The starting design was an antibody Fv modelled against a YncE family protein from Bacillus cereus, with loops from both chains resting on the target. Residues are numbered sequentially along each chain, not by an antibody scheme.

Target: PFGIALSPNGLTAYVTNFGDNTVSIVNLTTQIITGTIPTFNFPVDIAISPDGLTAYVTNVGDNTVSIVNLTTQAITGTIPAFNFPAYLTLSPNGLTAYVTNHTGNTVSIVSLTTQAITGTISGFN

Starting design: VH: EVKLLESGPGLVQPSQTLSLTCTVSGFSLTSYRVSWVRQPPGKGLEWIAAINQQGGKFYNSALKSRLSINRDTSKSQVFLKMNSLQTEDTAIYFCTRGFNRKSRAYWGPGTMVTVSS VL: DIQMTQSPPSLSASLGDKVTITCQASQDIMPILAWYQQKPGKAPRQLIRYIDELDLGTPSRFSGSGSGRDFSFSISNVASEDIASYYCLQYALPSTFGAGTKLEIK

This is the structural model for those sequences.
Amino acid sequence: PFGIALSPNGLTAYVTNFGDNTVSIVNLTTQIITGTIPTFNFPVDIAISPDGLTAYVTNVGDNTVSIVNLTTQAITGTIPAFNFPAYLTLSPNGLTAYVTNHTGNTVSIVSLTTQAITGTISGFN
Amino acid sequence: EVKLLESGPGLVQPSQTLSLTCTVSGFSLTSYRVSWVRQPPGKGLEWIAAINQQGGKFYNSALKSRLSINRDTSKSQVFLKMNSLQTEDTAIYFCTRGFNRKSRAYWGPGTMVTVSS
Amino acid sequence: DIQMTQSPPSLSASLGDKVTITCQASQDIMPILAWYQQKPGKAPRQLIRYIDELDLGTPSRFSGSGSGRDFSFSISNVASEDIASYYCLQYALPSTFGAGTKLEIK
Repeated sequence: PFGIALSPNGLTAYVTNFGDNTVSIVNLTTQIITGTIPTFNFPVDIAISPDGLTAYVTNVGDNTVSIVNLTTQAITGTIPAFNFPAYLTLSPNGLTAYVTNHTGNTVSIVSLTTQAITGTISGFN
Repeated sequence: EVKLLESGPGLVQPSQTLSLTCTVSGFSLTSYRVSWVRQPPGKGLEWIAAINQQGGKFYNSALKSRLSINRDTSKSQVFLKMNSLQTEDTAIYFCTRGFNRKSRAYWGPGTMVTVSS
Repeated sequence: DIQMTQSPPSLSASLGDKVTITCQASQDIMPILAWYQQKPGKAPRQLIRYIDELDLGTPSRFSGSGSGRDFSFSISNVASEDIASYYCLQYALPSTFGAGTKLEIK
């Protein structure tokens, strides 16, 4: 496992399984894995929207971010064209994501309403 | 059981378009990436294109302007199209399924494509 | 695209030798690196995944190591059935093979 995120209510955790290409769903009250979301591409990091309804998962295997509907527990979309997207975080309002690109030492700025990269921050080491 | 089988024209002329089909069985195209790899006679392996589980398309940058990969998930088929063929495109073309922690990679037997006038 | 520089291009070994093949990536890569064996006239066979994990059926005399940009593949106790070409593959999309190493037994 590489990454973990909590639902806003604190009752559920989501854990990325890099080698299995899955995300595990954990009930934190019972401390039991209750489900699995499949078909990621070597997933590393995960973040959950403030409303708890959407997750975003970085895939270093194909340089994408997956969009996950947490009610249906399914991937519903993909944002392409990252460059080794290792880590991500969301703005507090849930409208923007920031994704580190390990290759090239940049940060992609992502509009979550349009589901597209809108900018790039350069100059990191 | 997992199988991949390439089919194509065998002999084509320069400037023509190559169309290859990979027919798969024993797995869903929505669960594994499928890649095309070629090998000119006597030379090494060259990765040329892939389509991921969500249908995202990826190409070798040196060949990208001439390549198109597509799939039909209901027919379990992956297609590769290469425009403007030249004699140096002569190669065995393989399709291959990716691996994950619990499953191995699989390869088709390859299909020979000869580009000659 | 990521370049994979594989060396040497060929090796000649005696039975029982240990041989080592290297691949260097043009940049740091995630540990999604595989090693392939291809015998003449056959489709390639994956031997090693994730840098150092043997695929099912790969003899224990094969090994892999490395990190970042620098990766190695070794065969201890080389046997006649090891005559083949060997390739590294960085697996992230778009993927890249090394140029290959031909192993011969002298």

Light-chain M30, I32, Y50 and Y91 covered a hydrophobic patch formed by target F18, F42, V60 and F84. Heavy-chain N52, Q53 and Q54 made hydrogen bonds around target T39 to N41 and D62. Backbone hydrogen bonds joined heavy-chain R101 to target G19 and light-chain L93 to target G61. All structures and outcomes here are model predictions, untested by experiment.

## Round 1: light-chain A92R

The short version for light-chain A92R: likely better binding. The alanine in CDR-L3 had only rested against target G61. Arginine hydrogen-bonded to target N63 and the V60 backbone, and lay against F84. Its long, polar-tipped side chain apparently suited this border between aromatic and polar surface. Other contacts shifted too, including the loss of the bond from heavy-chain R33 to target G61. The edit was carried forward.

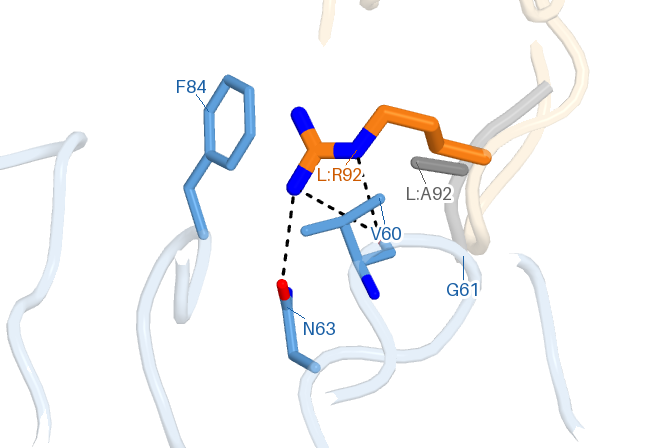
Light-chain A92R beside target V60, G61, N63 and F84, with the old side chain gray, the new one orange and target residues blue. Here and below, any dashes link polar atoms that lie close in one sampled model; the description keeps to bonds found in a majority of the models.

## Round 2: heavy-chain R101P

Predicted consequence of heavy-chain R101P: weakened binding. Proline touched target N21 and F42, but gave up this CDR-H3 position's contact and backbone hydrogen bond with target G19. Proline has no amide hydrogen and restricts the backbone, either of which could have spoiled that pairing. Arginine stayed.

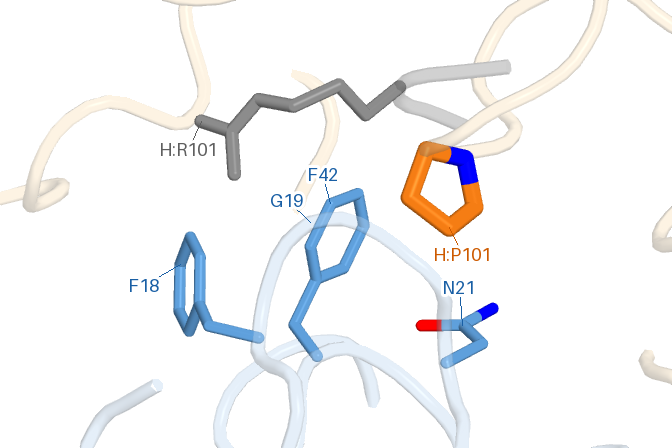
Heavy-chain R101P near target F18, G19, N21 and F42, with the old binder overlaid on the new pose.

## Round 3: light-chain L93Y

The binder bearing light-chain L93Y was predicted to stick to the target far worse than the running best. Leucine had lain against target D62 while its backbone bonded to G61. The variant could not be placed reliably, so its contacts were unknown. The larger ring may not have fitted so close to the target loop, and the edit was dropped.

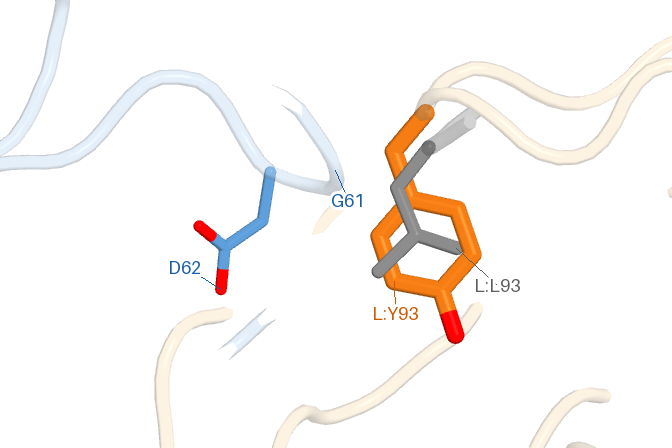
Light-chain L93Y with target G61 and D62.

## Round 4: heavy-chain N52H

With heavy-chain N52H present, the binder's hold was expected to loosen. Asparagine's hydrogen bond to target D62 gave way to a simple contact with N41. Neighbouring heavy-chain Q53 and Q54 also lost hydrogen bonds to target T39, F40 and N41, suggesting that the bulkier ring disturbed the fit of CDR-H2. The edit was not kept.

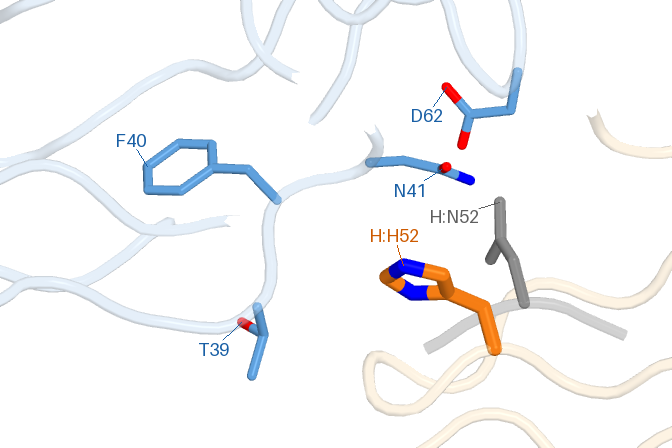
Heavy-chain N52H among target T39, F40, N41 and D62.

## Round 5: light-chain Y91R and L93N

Against light-chain Y91R and L93N together, the running best remained by far the better predicted binder. Arginine still touched target F42, as tyrosine had. Asparagine kept the backbone bond to target G61 and replaced leucine's packing against D62 with a hydrogen bond. These contacts did not explain so large a drop. Losing hydrophobic surface may have mattered, but neither edit could be singled out, and both were discarded.

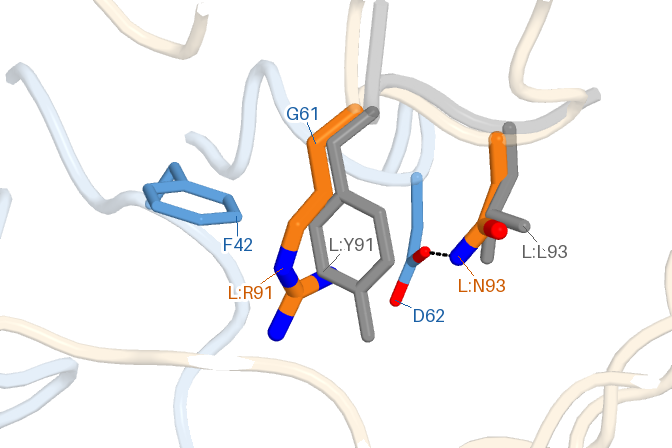
Light-chain Y91R and L93N with target F42, G61 and D62.

## Round 6: light-chain I32E

In the light-chain I32E variant, the modelled hold on the target was far weaker. Isoleucine in CDR-L1 had nestled against target F18 and F42, whereas the glutamate variant had no dependable placement. Burying a negative charge against phenylalanine rings is costly, which was a plausible cause. Isoleucine stayed.

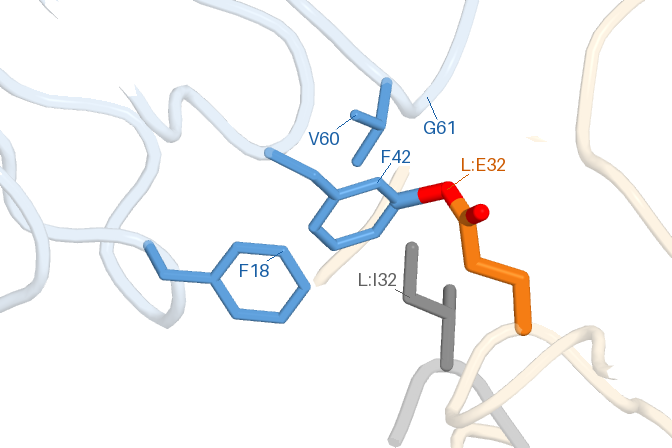
Light-chain I32E near target F18, F42, V60 and G61.

## Round 7: light-chain P31E

The short version for light-chain P31E: likely better binding. Both proline and glutamate leaned on target F18, so the contacts offered no clear reason. Removing proline may have relaxed CDR-L1, and glutamate can touch a ring with its methylene groups while leaving its charge in water. The edit joined light-chain A92R in the running best.

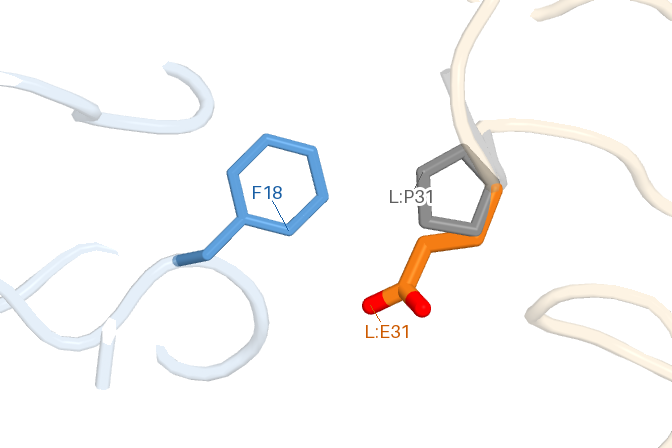
Light-chain P31E beside target F18.

## Round 8: heavy-chain R33N

Predicted consequence of heavy-chain R33N: preserved binding. By this point the CDR-H1 arginine only grazed target F42 and G61, and asparagine made no lasting contact. There was apparently little to lose by shortening it. The running best did not change.

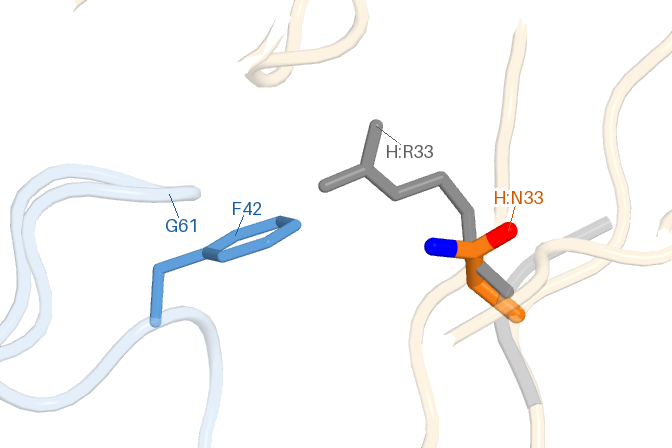
Heavy-chain R33N with target F42 and G61.

## Round 9: light-chain Y50I and D52S

The binder bearing light-chain Y50I and D52S was predicted to stick about as well as the running best. Tyrosine had touched target G19 and F42 and hydrogen-bonded to the G19 backbone, none of which isoleucine maintained. Light-chain position 52 had no persistent contact before or after. The tyrosine's contacts thus seemed dispensable, though compensation was possible: light-chain M30 gained contact with target V60. Neither edit was kept.

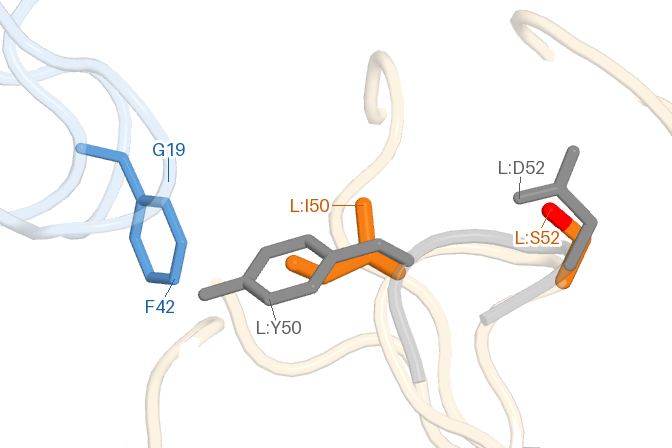
Light-chain Y50I and D52S with target G19 and F42.

## Round 10: light-chain I32P

With light-chain I32P in place, the binder's hold was expected to loosen. Proline met target F18 and F42 just as isoleucine had, so the contact partners alone did not account for the loss. It may have filled the space less well or bent the loop. Together with the glutamate result, this suggested that both shape and hydrophobicity mattered here. The edit was dropped.

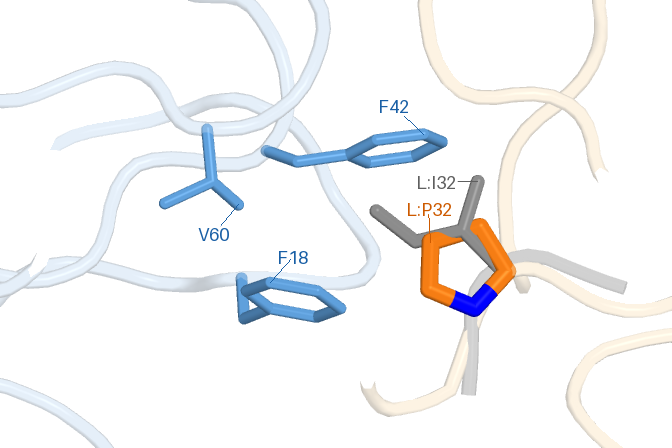
Light-chain I32P near target F18, F42 and V60.

## Round 11: heavy-chain Q53G and light-chain Y50D

Against heavy-chain Q53G with light-chain Y50D, the running best was the better predicted binder. Glycine lost glutamine's hydrogen bond to the target F40 backbone and only brushed T39. Aspartate lost tyrosine's contacts with target G19 and F42. Heavy-chain R101 gained a salt bridge to target D20 but lost its backbone bond to G19, a loss also seen in round 2. The cost could not be assigned to either edit, and neither was carried forward.

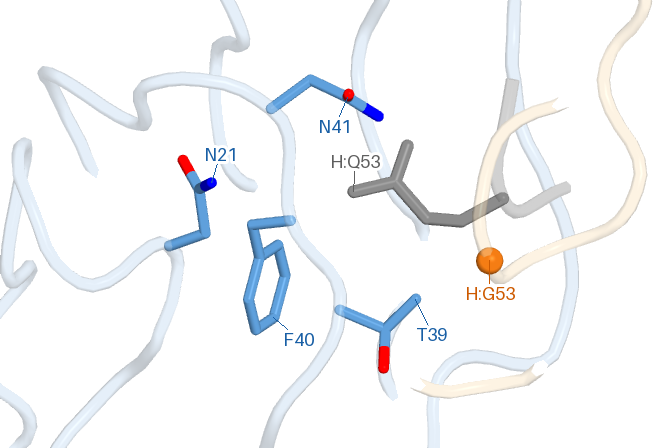
Heavy-chain Q53G with target N21, T39, F40 and N41.

## Round 12: heavy-chain R101K and light-chain D28Y

In the variant with heavy-chain R101K and light-chain D28Y, the computed hold was essentially unchanged. Lysine kept the contact and backbone bond with target G19, fitting the idea that the backbone pairing mattered more than arginine itself. Tyrosine touched target H102 as well as aspartate's partner F84, with no net benefit from the pair. The running best stood.

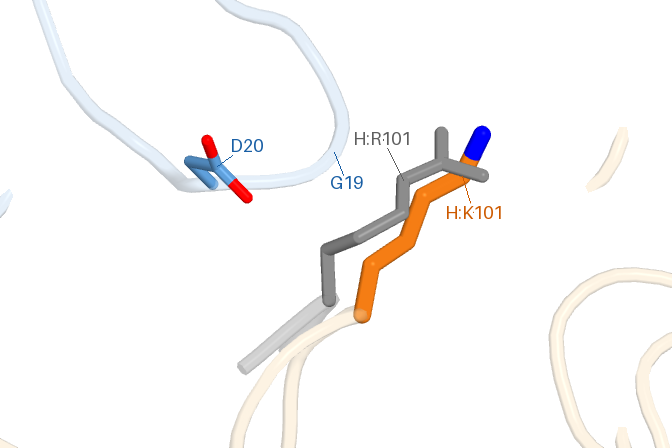
Heavy-chain R101K beside target G19 and D20.

## Round 13: heavy-chain R33N and F58Y

The short version for heavy-chain R33N with F58Y: likely better binding. Tyrosine kept phenylalanine's contact with target D62 and added a hydrogen bond to its backbone, while heavy-chain N33 only skimmed target N41. Elsewhere, heavy-chain N100 reached target N21, and heavy-chain Q53 and Q54 lost bonds to target F40 and T39.

Since R33N alone had changed little in round 8, the gain probably came from the new hydroxyl, although F58Y was never tried alone. Both edits were carried forward.

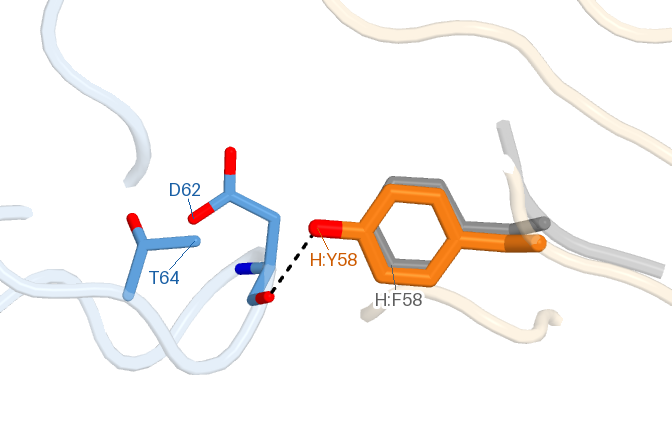
Heavy-chain F58Y with target D62 and T64.

## Round 14: heavy-chain Q54T and light-chain Y91F

Predicted consequence of heavy-chain Q54T with light-chain Y91F: weakened binding. Glutamine had come to rest on target T78, which the shorter threonine scarcely reached. Phenylalanine kept tyrosine's contact with target F42. Either the reduced reach or the missing hydroxyl could have been responsible, and both edits were dropped.

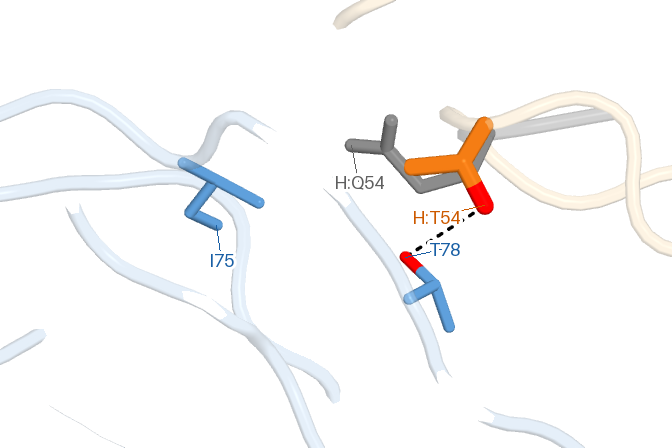
Heavy-chain Q54T near target I75 and T78.

## Round 15: light-chain Y50I

The binder bearing light-chain Y50I was predicted to stick about as well as the running best. Tyrosine had spread across target F18, G19 and F42, whereas isoleucine made only glancing contact with F42. As in round 9, a residue that looked well engaged appeared to be replaceable. The edit was not adopted.

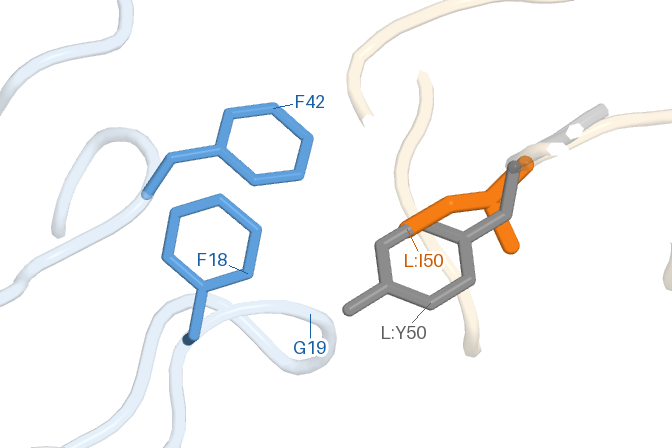
Light-chain Y50I with target F18, G19 and F42.

## The resulting design

The best design overall came from round 13 and carried light-chain P31E and A92R with heavy-chain R33N and F58Y. It was predicted to bind far better than the start, and its interface was modelled with confidence.

Final design: VH: EVKLLESGPGLVQPSQTLSLTCTVSGFSLTSYNVSWVRQPPGKGLEWIAAINQQGGKYYNSALKSRLSINRDTSKSQVFLKMNSLQTEDTAIYFCTRGFNRKSRAYWGPGTMVTVSS VL: DIQMTQSPPSLSASLGDKVTITCQASQDIMEILAWYQQKPGKAPRQLIRYIDELDLGTPSRFSGSGSGRDFSFSISNVASEDIASYYCLQYRLPSTFGAGTKLEIK

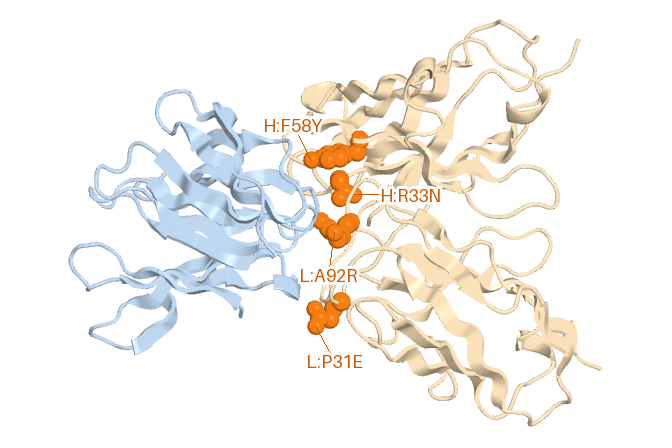
The whole final complex, with the target pale blue, the binder pale orange and side chains that differ from the start as orange spheres.

## What the predictions favored

Over target F18, F42 and F84, the predictions favored hydrophobic cover, most clearly isoleucine at light-chain 32. Light-chain M30 and Y91 shared that patch, though the former was never edited and the latter only in pairs. Glutamate was favored at light-chain 31, while light-chain 50 and heavy-chain 33 tolerated smaller side chains.

Along target V60 to N63, they favored side chains that combined packing with hydrogen bonds to the target backbone: arginine at light-chain 92 and probably tyrosine at heavy-chain 58. They also favored a compact asparagine at heavy-chain 52 facing target D62, and intact backbone pairing from light-chain L93 to target G61 and from arginine or lysine at heavy-chain 101 to target G19.

They argued against glutamate or proline at light-chain 32, proline at heavy-chain 101, and bulky rings at light-chain 93 or heavy-chain 52.